The target is the regulatory protein RecX from Lampropedia hyalina: MVNGPSRSGRSPLSLMGMALQYLARREYGREELRRKLLSLPVAGAVDAAGEESDAKEAEVDAVLERLEQRGLLSDARAAASVLRQKSPRWGQARLRQTLLAKGMDREAVQEALTPLQETELERARQVWQGKFGSPVSESDDAETPAERAKRRARQMRFLLSRGFSTDVAHRVVQHPSGDDD

The starting design is a 94-residue minibinder: SSEEKEKKIREKGKKLHKELEEIAELVSEFLKNPSSEKKERILRLIEELKDKYIDLLLEAFLAGISKKFLDALYDIVMEATFEMDAYEELVRAR

Folding the sequences together gives this model.
Amino acid sequence: MVNGPSRSGRSPLSLMGMALQYLARREYGREELRRKLLSLPVAGAVDAAGEESDAKEAEVDAVLERLEQRGLLSDARAAASVLRQKSPRWGQARLRQTLLAKGMDREAVQEALTPLQETELERARQVWQGKFGSPVSESDDAETPAERAKRRARQMRFLLSRGFSTDVAHRVVQHPSGDDD
Amino acid sequence: SSEEKEKKIREKGKKLHKELEEIAELVSEFLKNPSSEKKERILRLIEELKDKYIDLLLEAFLAGISKKFLDALYDIVMEATFEMDAYEELVRAR
């Protein structure tokens, strides 16, 4: 039922219909979509009693179950989508937090992130290059040691804020080209 | 001593946590009665506090304190910055 006929109360805005609209835009985790549907002012799960939070939760859970059974809702696809999109720019800590905030299981999150641990240094170098690797400074002037320390601290702050580990961030700032031996 | 350096870093961390609690209160007040002045103040304080947290982590790393302590501090600092990211989102939405 599409929103627009205006002939009846809540019938045009079903929870299933709203869920399908959200999923048409992007992948969602089950808990993430559950929270979004529960936050709606009411769509087909309302009665006027004000005591229907349990009934709404049951209807939302039934919608989620049907979507999962149809393959339209998948935590694995939502996680893969986030990691594909964000892993070029974020370190492990931030990726982990993002997946957990979507309500994904801690053990599944750790398993999904394990392969990315091996690429964290390379990803940090790419992030560093995109932010600080200007095409040549025309600078012929050498930095003083104090100026270098200040620059490296600023670069460390940036990489740490993106969720890279201290060891990874330090290695990148010290050896941005990757040739540190 | 390494225990003395860890103690100093803990004290600095407690001070930063109090600043974070103060920001949380400012965000709560802002959501009740928004203004552009409060918004700018909160965003500036967040940026400054994020820098202080990261600087504390850098201080601990450069001081060579134990890996166990550094790992714990890293988690605290990352959680604080993620909390402040959430506050920024709330404040900018208004």
């Amino acid at each position: 039922m599409v929103n627009g006929p205006s002939r009846s109360g809540r019938s045009p805005l079903s929870l299933m219909g709203m869920a399908l609209q959200y999923l048409a835009r992007r992948e969602y985790g089950r808990e993430e979509l559950r929270r979004k549907l529960l936050s709606l002012p009411v769509a087909g799960a309302v009665d006027a009693a004000g005591e229907e939070s349990d009934a709404k939760e049951a209807e939302v859970d039934a919608v989620l179950e049907r979507l999962e059974q149809r393959g339209l809702l998948s935590d694995a696809r939502a996680a893969a989508s986030v990691l594909r999109q964000k892993s070029p720019r974020w370190g492990q800590a931030r990726l982990r937090q993002t997946l957990l905030a979507k309500g994904m299981d801690r053990e599944a999150v750790q398993e999904a992130l394990t392969p990315l641990q091996e690429t964290e240094l390379e990803r940090a170098r790419q992030v560093w290059q995109g932010k600080f690797g200007s095409p040549v400074s025309e600078s012929d002037d050498a930095e003083t040691p104090a100026e270098r320390a200040k620059r490296r601290a600023r670069q460390m702050r940036f990489l740490l804020s993106r969720g890279f580990s201290t060891d990874v961030a330090h290695r990148v700032v010290q050896h941005p080209s990757g040739d540190d031996d | 001593s390494s225990e003395e350096k860890e103690k100093k870093i803990r004290e600095k961390g407690k001070k930063l946590h109090k600043e974070l609690e103060e920001i949380a209160e400012l965000v709560s007040e802002f959501l009740k009665n928004p203004s552009s002045e409060k918004k700018e103040r909160i965003l500036r304080l967040i940026e400054e506090l994020k820098d202080k947290y990261i600087d504390l982590l850098l201080e601990a790393f450069l001081a060579g304190i134990s890996k166990k302590f550094l790992d714990a501090l890293y988690d605290i600092v990352m959680e604080a910055t993620f909390e402040m990211d959430a506050y920024e989102e709330l404040v900018r939405a208004r």

The site on RecX is mostly helical. It includes a stretch from R157 to T166, another from W90 to K102, and R26, E32, R35 and K36. Every structure and binding outcome here is computed, with nothing measured at the bench. Each mutant is built on the baseline, the best design so far, and compared with it.

Q: Binder L58, in helix 2, rests against target M156 and L160. Does L58F make the binder stickier?

A: No, it is predicted to be far less sticky, and no reliable bound structure emerges. Phenylalanine's rigid ring may be too bulky for this spot. The starting design remains the baseline.

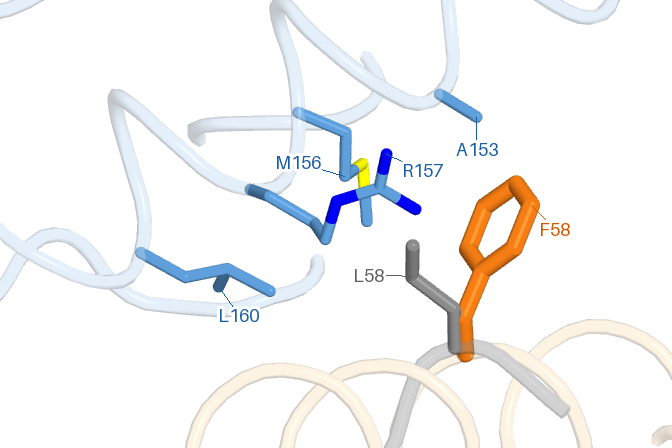
L58F near target A153, M156, R157 and L160, with the old side chain gray, the new one orange and target residues blue. Only one of the repeated predictions is pictured each time, with dashes for its possible hydrogen bonds; the text follows the consensus of the predictions, so the two can differ.

Q: Binder A86, in helix 3, has no consistent contact with the target. How does binding shift, if at all, with A86Q?

A: It shifts upward in the prediction. The longer glutamine just reaches target A101, while binder L58 loses contact with target L160. So light a touch hardly explains the gain, but A86Q joins the baseline.

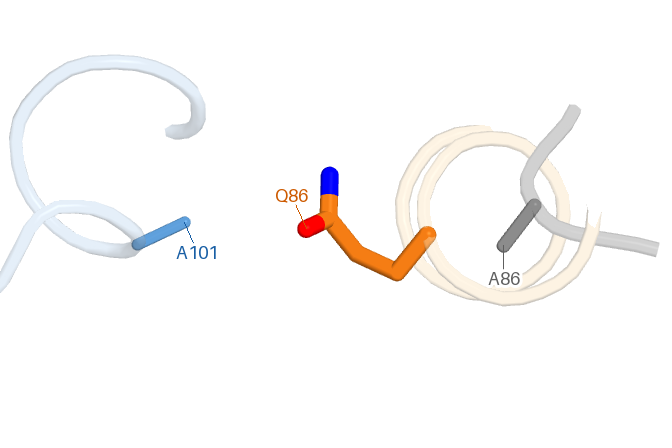
A86Q with target A101.

Q: In binder helix 3, K67 makes no lasting target contact and D85 forms a salt bridge with target R94. Is K67W/D85E likely to gain or lose affinity?

A: It is predicted to lose a great deal. Yet the tryptophan lies against target T166, D167 and H170, and the glutamate keeps the salt bridge. The contacts don't explain the drop, and neither substitution can be blamed individually.

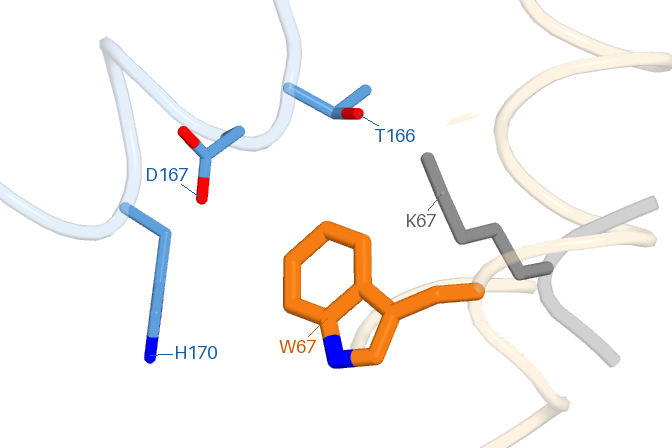
K67W with target T166, D167 and H170.

Q: Binder L57, in helix 2, leans on target L160, while K67 still has no regular partner. With L57P/K67R, is binding tightened or loosened?

A: Loosened, by the look of the model. The proline has no stable target contact and the arginine only grazes target D167. Elsewhere, binder Y74 gains packing and a backbone hydrogen bond with target L160, and binder D75 pairs with target R96, but the mutant still falls short. Proline disrupts helices, making it the likelier culprit, though it is not tested alone.

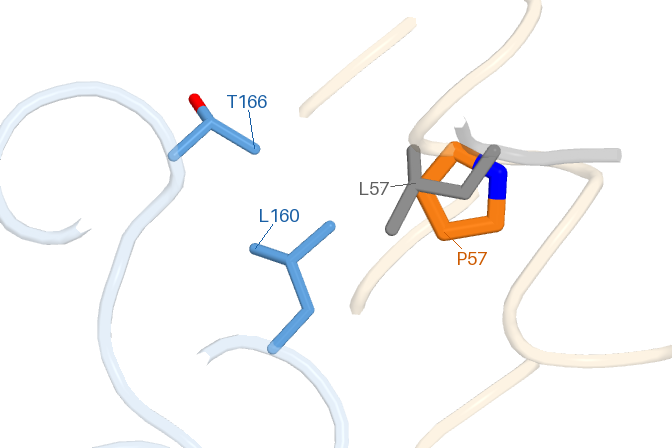
L57P with target L160 and T166.

Q: With Q86 in place, binder L58 sits against target A153 and M156. Does L58F damage or improve binding in this setting?

A: Predicted binding suffers badly, again with no trustworthy placement of the binder. The same result in two backgrounds strengthens the suspicion that the ring doesn't fit.

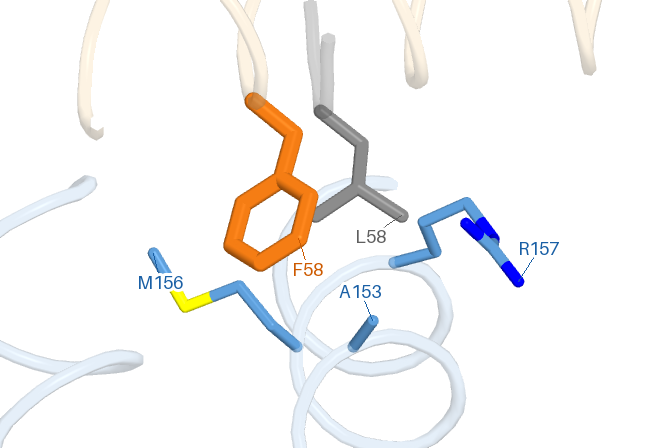
L58F with target A153, M156 and R157.

Q: Binder I54, in helix 2, nestles against target R157, L160 and S161. Would I be glad or sorry to order I54D?

A: Probably sorry: predicted binding gets much worse, and the bound arrangement becomes uncertain. Aspartate might seem a good partner for target R157, but this position probably needs a nonpolar side chain to cover L160 and the arginine's hydrocarbon stem.

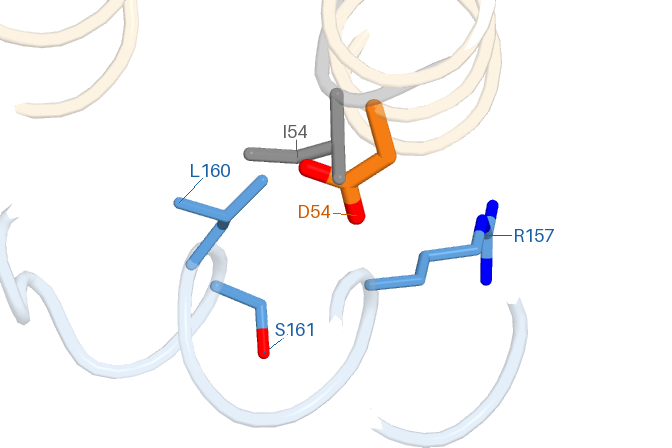
I54D, with the mutant laid onto the earlier design's pose, beside target R157, L160 and S161.

Q: Binder F82, in helix 3, lies across target Q97, T98 and A101. Does F82A make the binder stickier?

A: Yes, it is predicted to be stickier. Alanine keeps only the Q97 contact, but binder Y74 now meets target G163 and binder M78 meets target R94. Binder K50 also ends up near that arginine, despite their like charges. Removing the ring may let helix 3 settle more snugly. F82A is carried forward alongside A86Q.

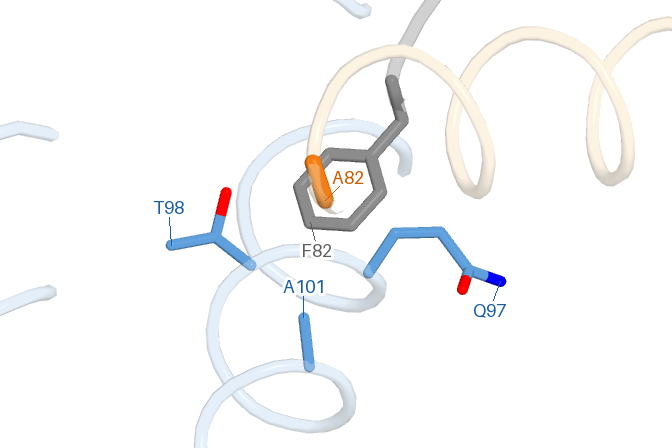
F82A with target Q97, T98 and A101.

Q: Binder E79, in helix 3, touches target Q97, and the binder's own R94, at its tail end, brushes target N3. Which way, if any, does binding shift with E79D/R94K?

A: Downward, according to the prediction. The aspartate hydrogen-bonds to target Q97 and the lysine skims target S39. Binder L57 picks up target T166, but the Y74 and M78 contacts that arrived with F82A disappear. That loss may matter, though it can't be traced to either substitution.

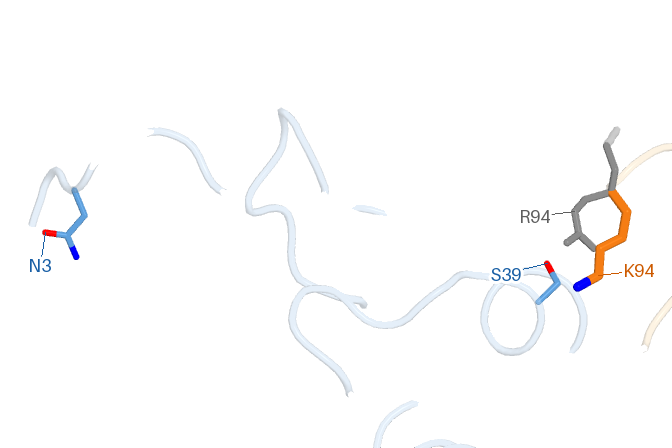
Binder R94K with target N3 and S39.

Q: Binder E89, in helix 3, forms a salt bridge with target R26 and sits near the like-charged target E32. Is E89Q likely to gain or lose affinity?

A: It is expected to lose affinity. Glutamine holds no steady contact with the target, although binder L58 gains one with target R157. Removing the charge gives up both an attraction and a repulsion, and the attraction seems to count for more.

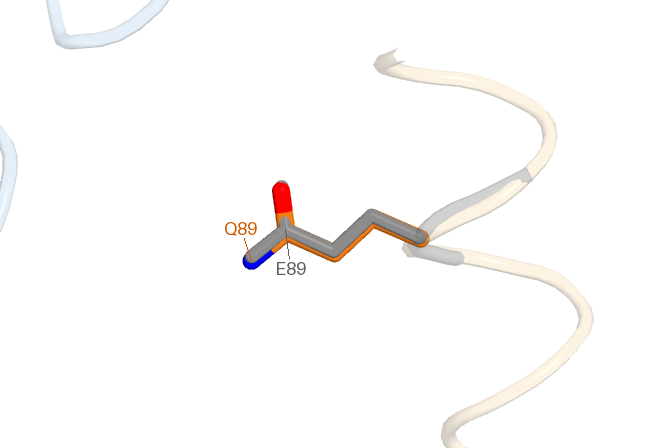
E89Q, with the old binder laid onto the new pose and no target residue close enough to draw.

Q: In the current baseline, binder L58 contacts target A153. Does L58V tighten or loosen binding?

A: It loosens predicted binding. Valine touches target R157 instead, and binder Y74 slips away from target S165. With a larger and a smaller hydrophobic residue both faring worse, leucine's particular shape appears to matter. Valine is also less comfortable in a helix.

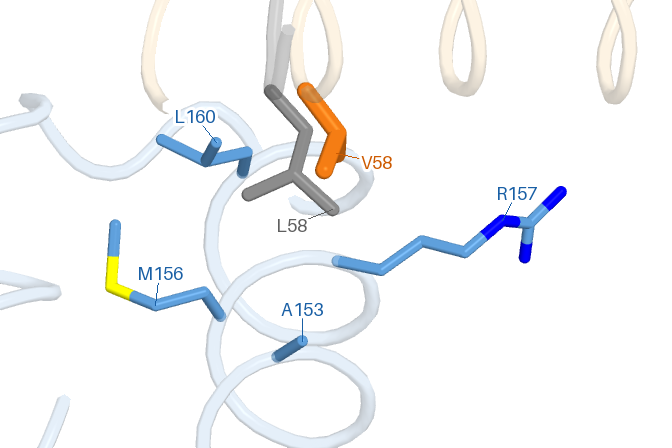
L58V with target A153, M156, R157 and L160.

Q: Binder E89 still pairs with target R26, close to target E32. Does E89H damage or improve binding?

A: Binding suffers in the prediction. Histidine makes only glancing contact with target K36. Binder L57 gains target T166, but binder Y74 loses its hydrogen bond to the backbone of target F164, and binder M78 loses target Q97. Like glutamine, histidine lacks the negative charge that target R26 seems to want.

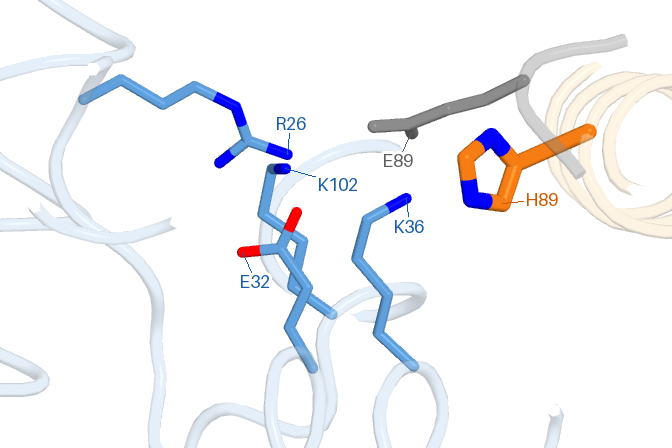
E89H with target R26, E32, K36 and K102.

Q: Binder I54 covers target R157, L160 and S161, while binder M78, in helix 3, covers target A93, R94 and Q97. Would I be glad or sorry to order I54R/M78S?

A: Probably sorry, as predicted binding falls steeply and no dependable complex emerges. Arginine would put a positive charge beside target R157, and serine would remove most of methionine's nonpolar surface. Either or both could be responsible.

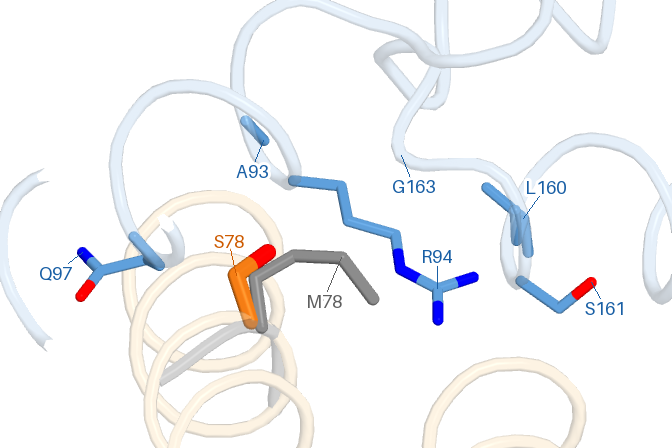
M78S, with the mutant laid onto the earlier design's pose, near target A93, R94, Q97, L160 and G163.

Q: Binder L57 rests on target L160, and binder E79 on target Q97. Does L57Y/E79K make the binder stickier?

A: Yes, stickier in the prediction. Tyrosine keeps the L160 contact and adds a hydrogen bond to target T166, while lysine stays against Q97. Binder Y74 gains packing and a backbone hydrogen bond with target L160, binder L58 trades target A153 for R157, and binder F61 loses target M156 and H170. Tyrosine's nonpolar ring and polar tip plausibly suit this spot, but the credit belongs to the pair. Both join the baseline.

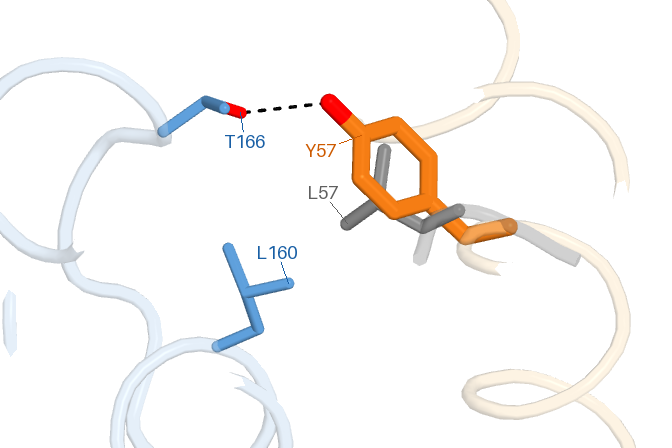
L57Y with target L160 and T166.

Q: Binder M78 now touches target A93, R94, Q97 and G163. How does binding shift, if at all, with M78A?

A: Predicted binding shifts sharply downward. Alanine retains target A93 and Q97 but loses R94 and G163. Methionine's long, flexible chain probably fills the space between these two stretches of RecX, which would also fit the result with I54R/M78S.

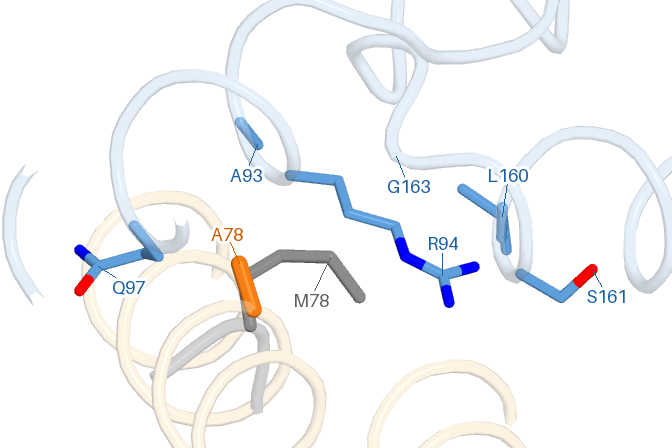
M78A near target A93, R94, Q97, L160 and G163.

Q: Binder L58 lies against target R157 and L160, and binder Q86 touches target A101 and hydrogen-bonds to its backbone. Is L58E/Q86F likely to gain or lose affinity?

A: It is predicted to lose affinity. Glutamate forms a salt bridge with target R157, phenylalanine moves onto target R35, and binder Y74 gains a hydrogen bond to the backbone of target G163. These apparently don't make up for the lost L160 and A101 contacts, though the two substitutions' effects can't be separated.

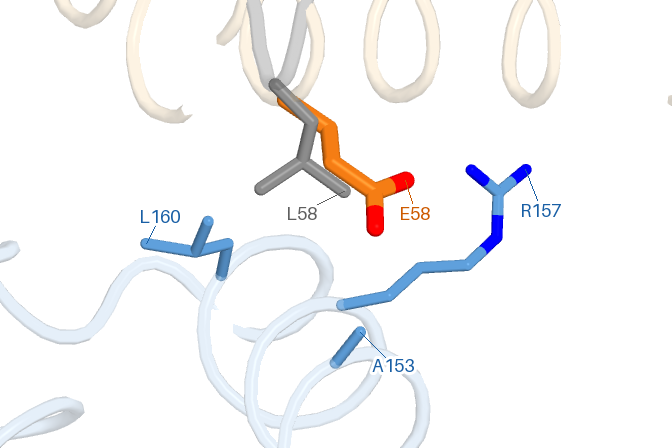
L58E with target A153, R157 and L160.

The best design is L57Y/E79K/F82A/A86Q, predicted to bind far better than the start and with a confidently modelled interface: SSEEKEKKIREKGKKLHKELEEIAELVSEFLKNPSSEKKERILRLIEELKDKYIDLYLEAFLAGISKKFLDALYDIVMKATAEMDQYEELVRAR

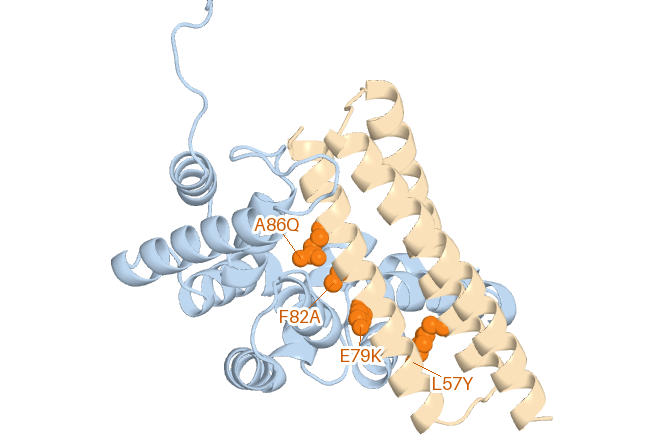
The whole final complex, with the target pale blue, the binder pale orange and side chains that differ from the start as orange spheres.

So what does RecX want from a binder? On helix 2, the predictions favor nonpolar I54 and L58 against target R157 and its neighbors, with binder D51 and D55 supplying the salt bridges to that arginine. Binder Y57, favored together with K79, spans target L160 and T166.

On helix 3, they favor a long hydrophobic side chain at 78, a small one at 82, glutamine at 86 and a negative charge at 89 for target R26. Binder Y74 hydrogen-bonds to the target backbone at L160 and F164, and binder D75 and D85 pair with target R96 and R94, though none of these three is tested on its own.

The predictions argue against a charge at 54, phenylalanine or valine at 58, shrinking M78, neutralizing E89 and, less certainly, proline within helix 2. Added contacts alone are a poor guide here: several mutants gain them and still fare worse.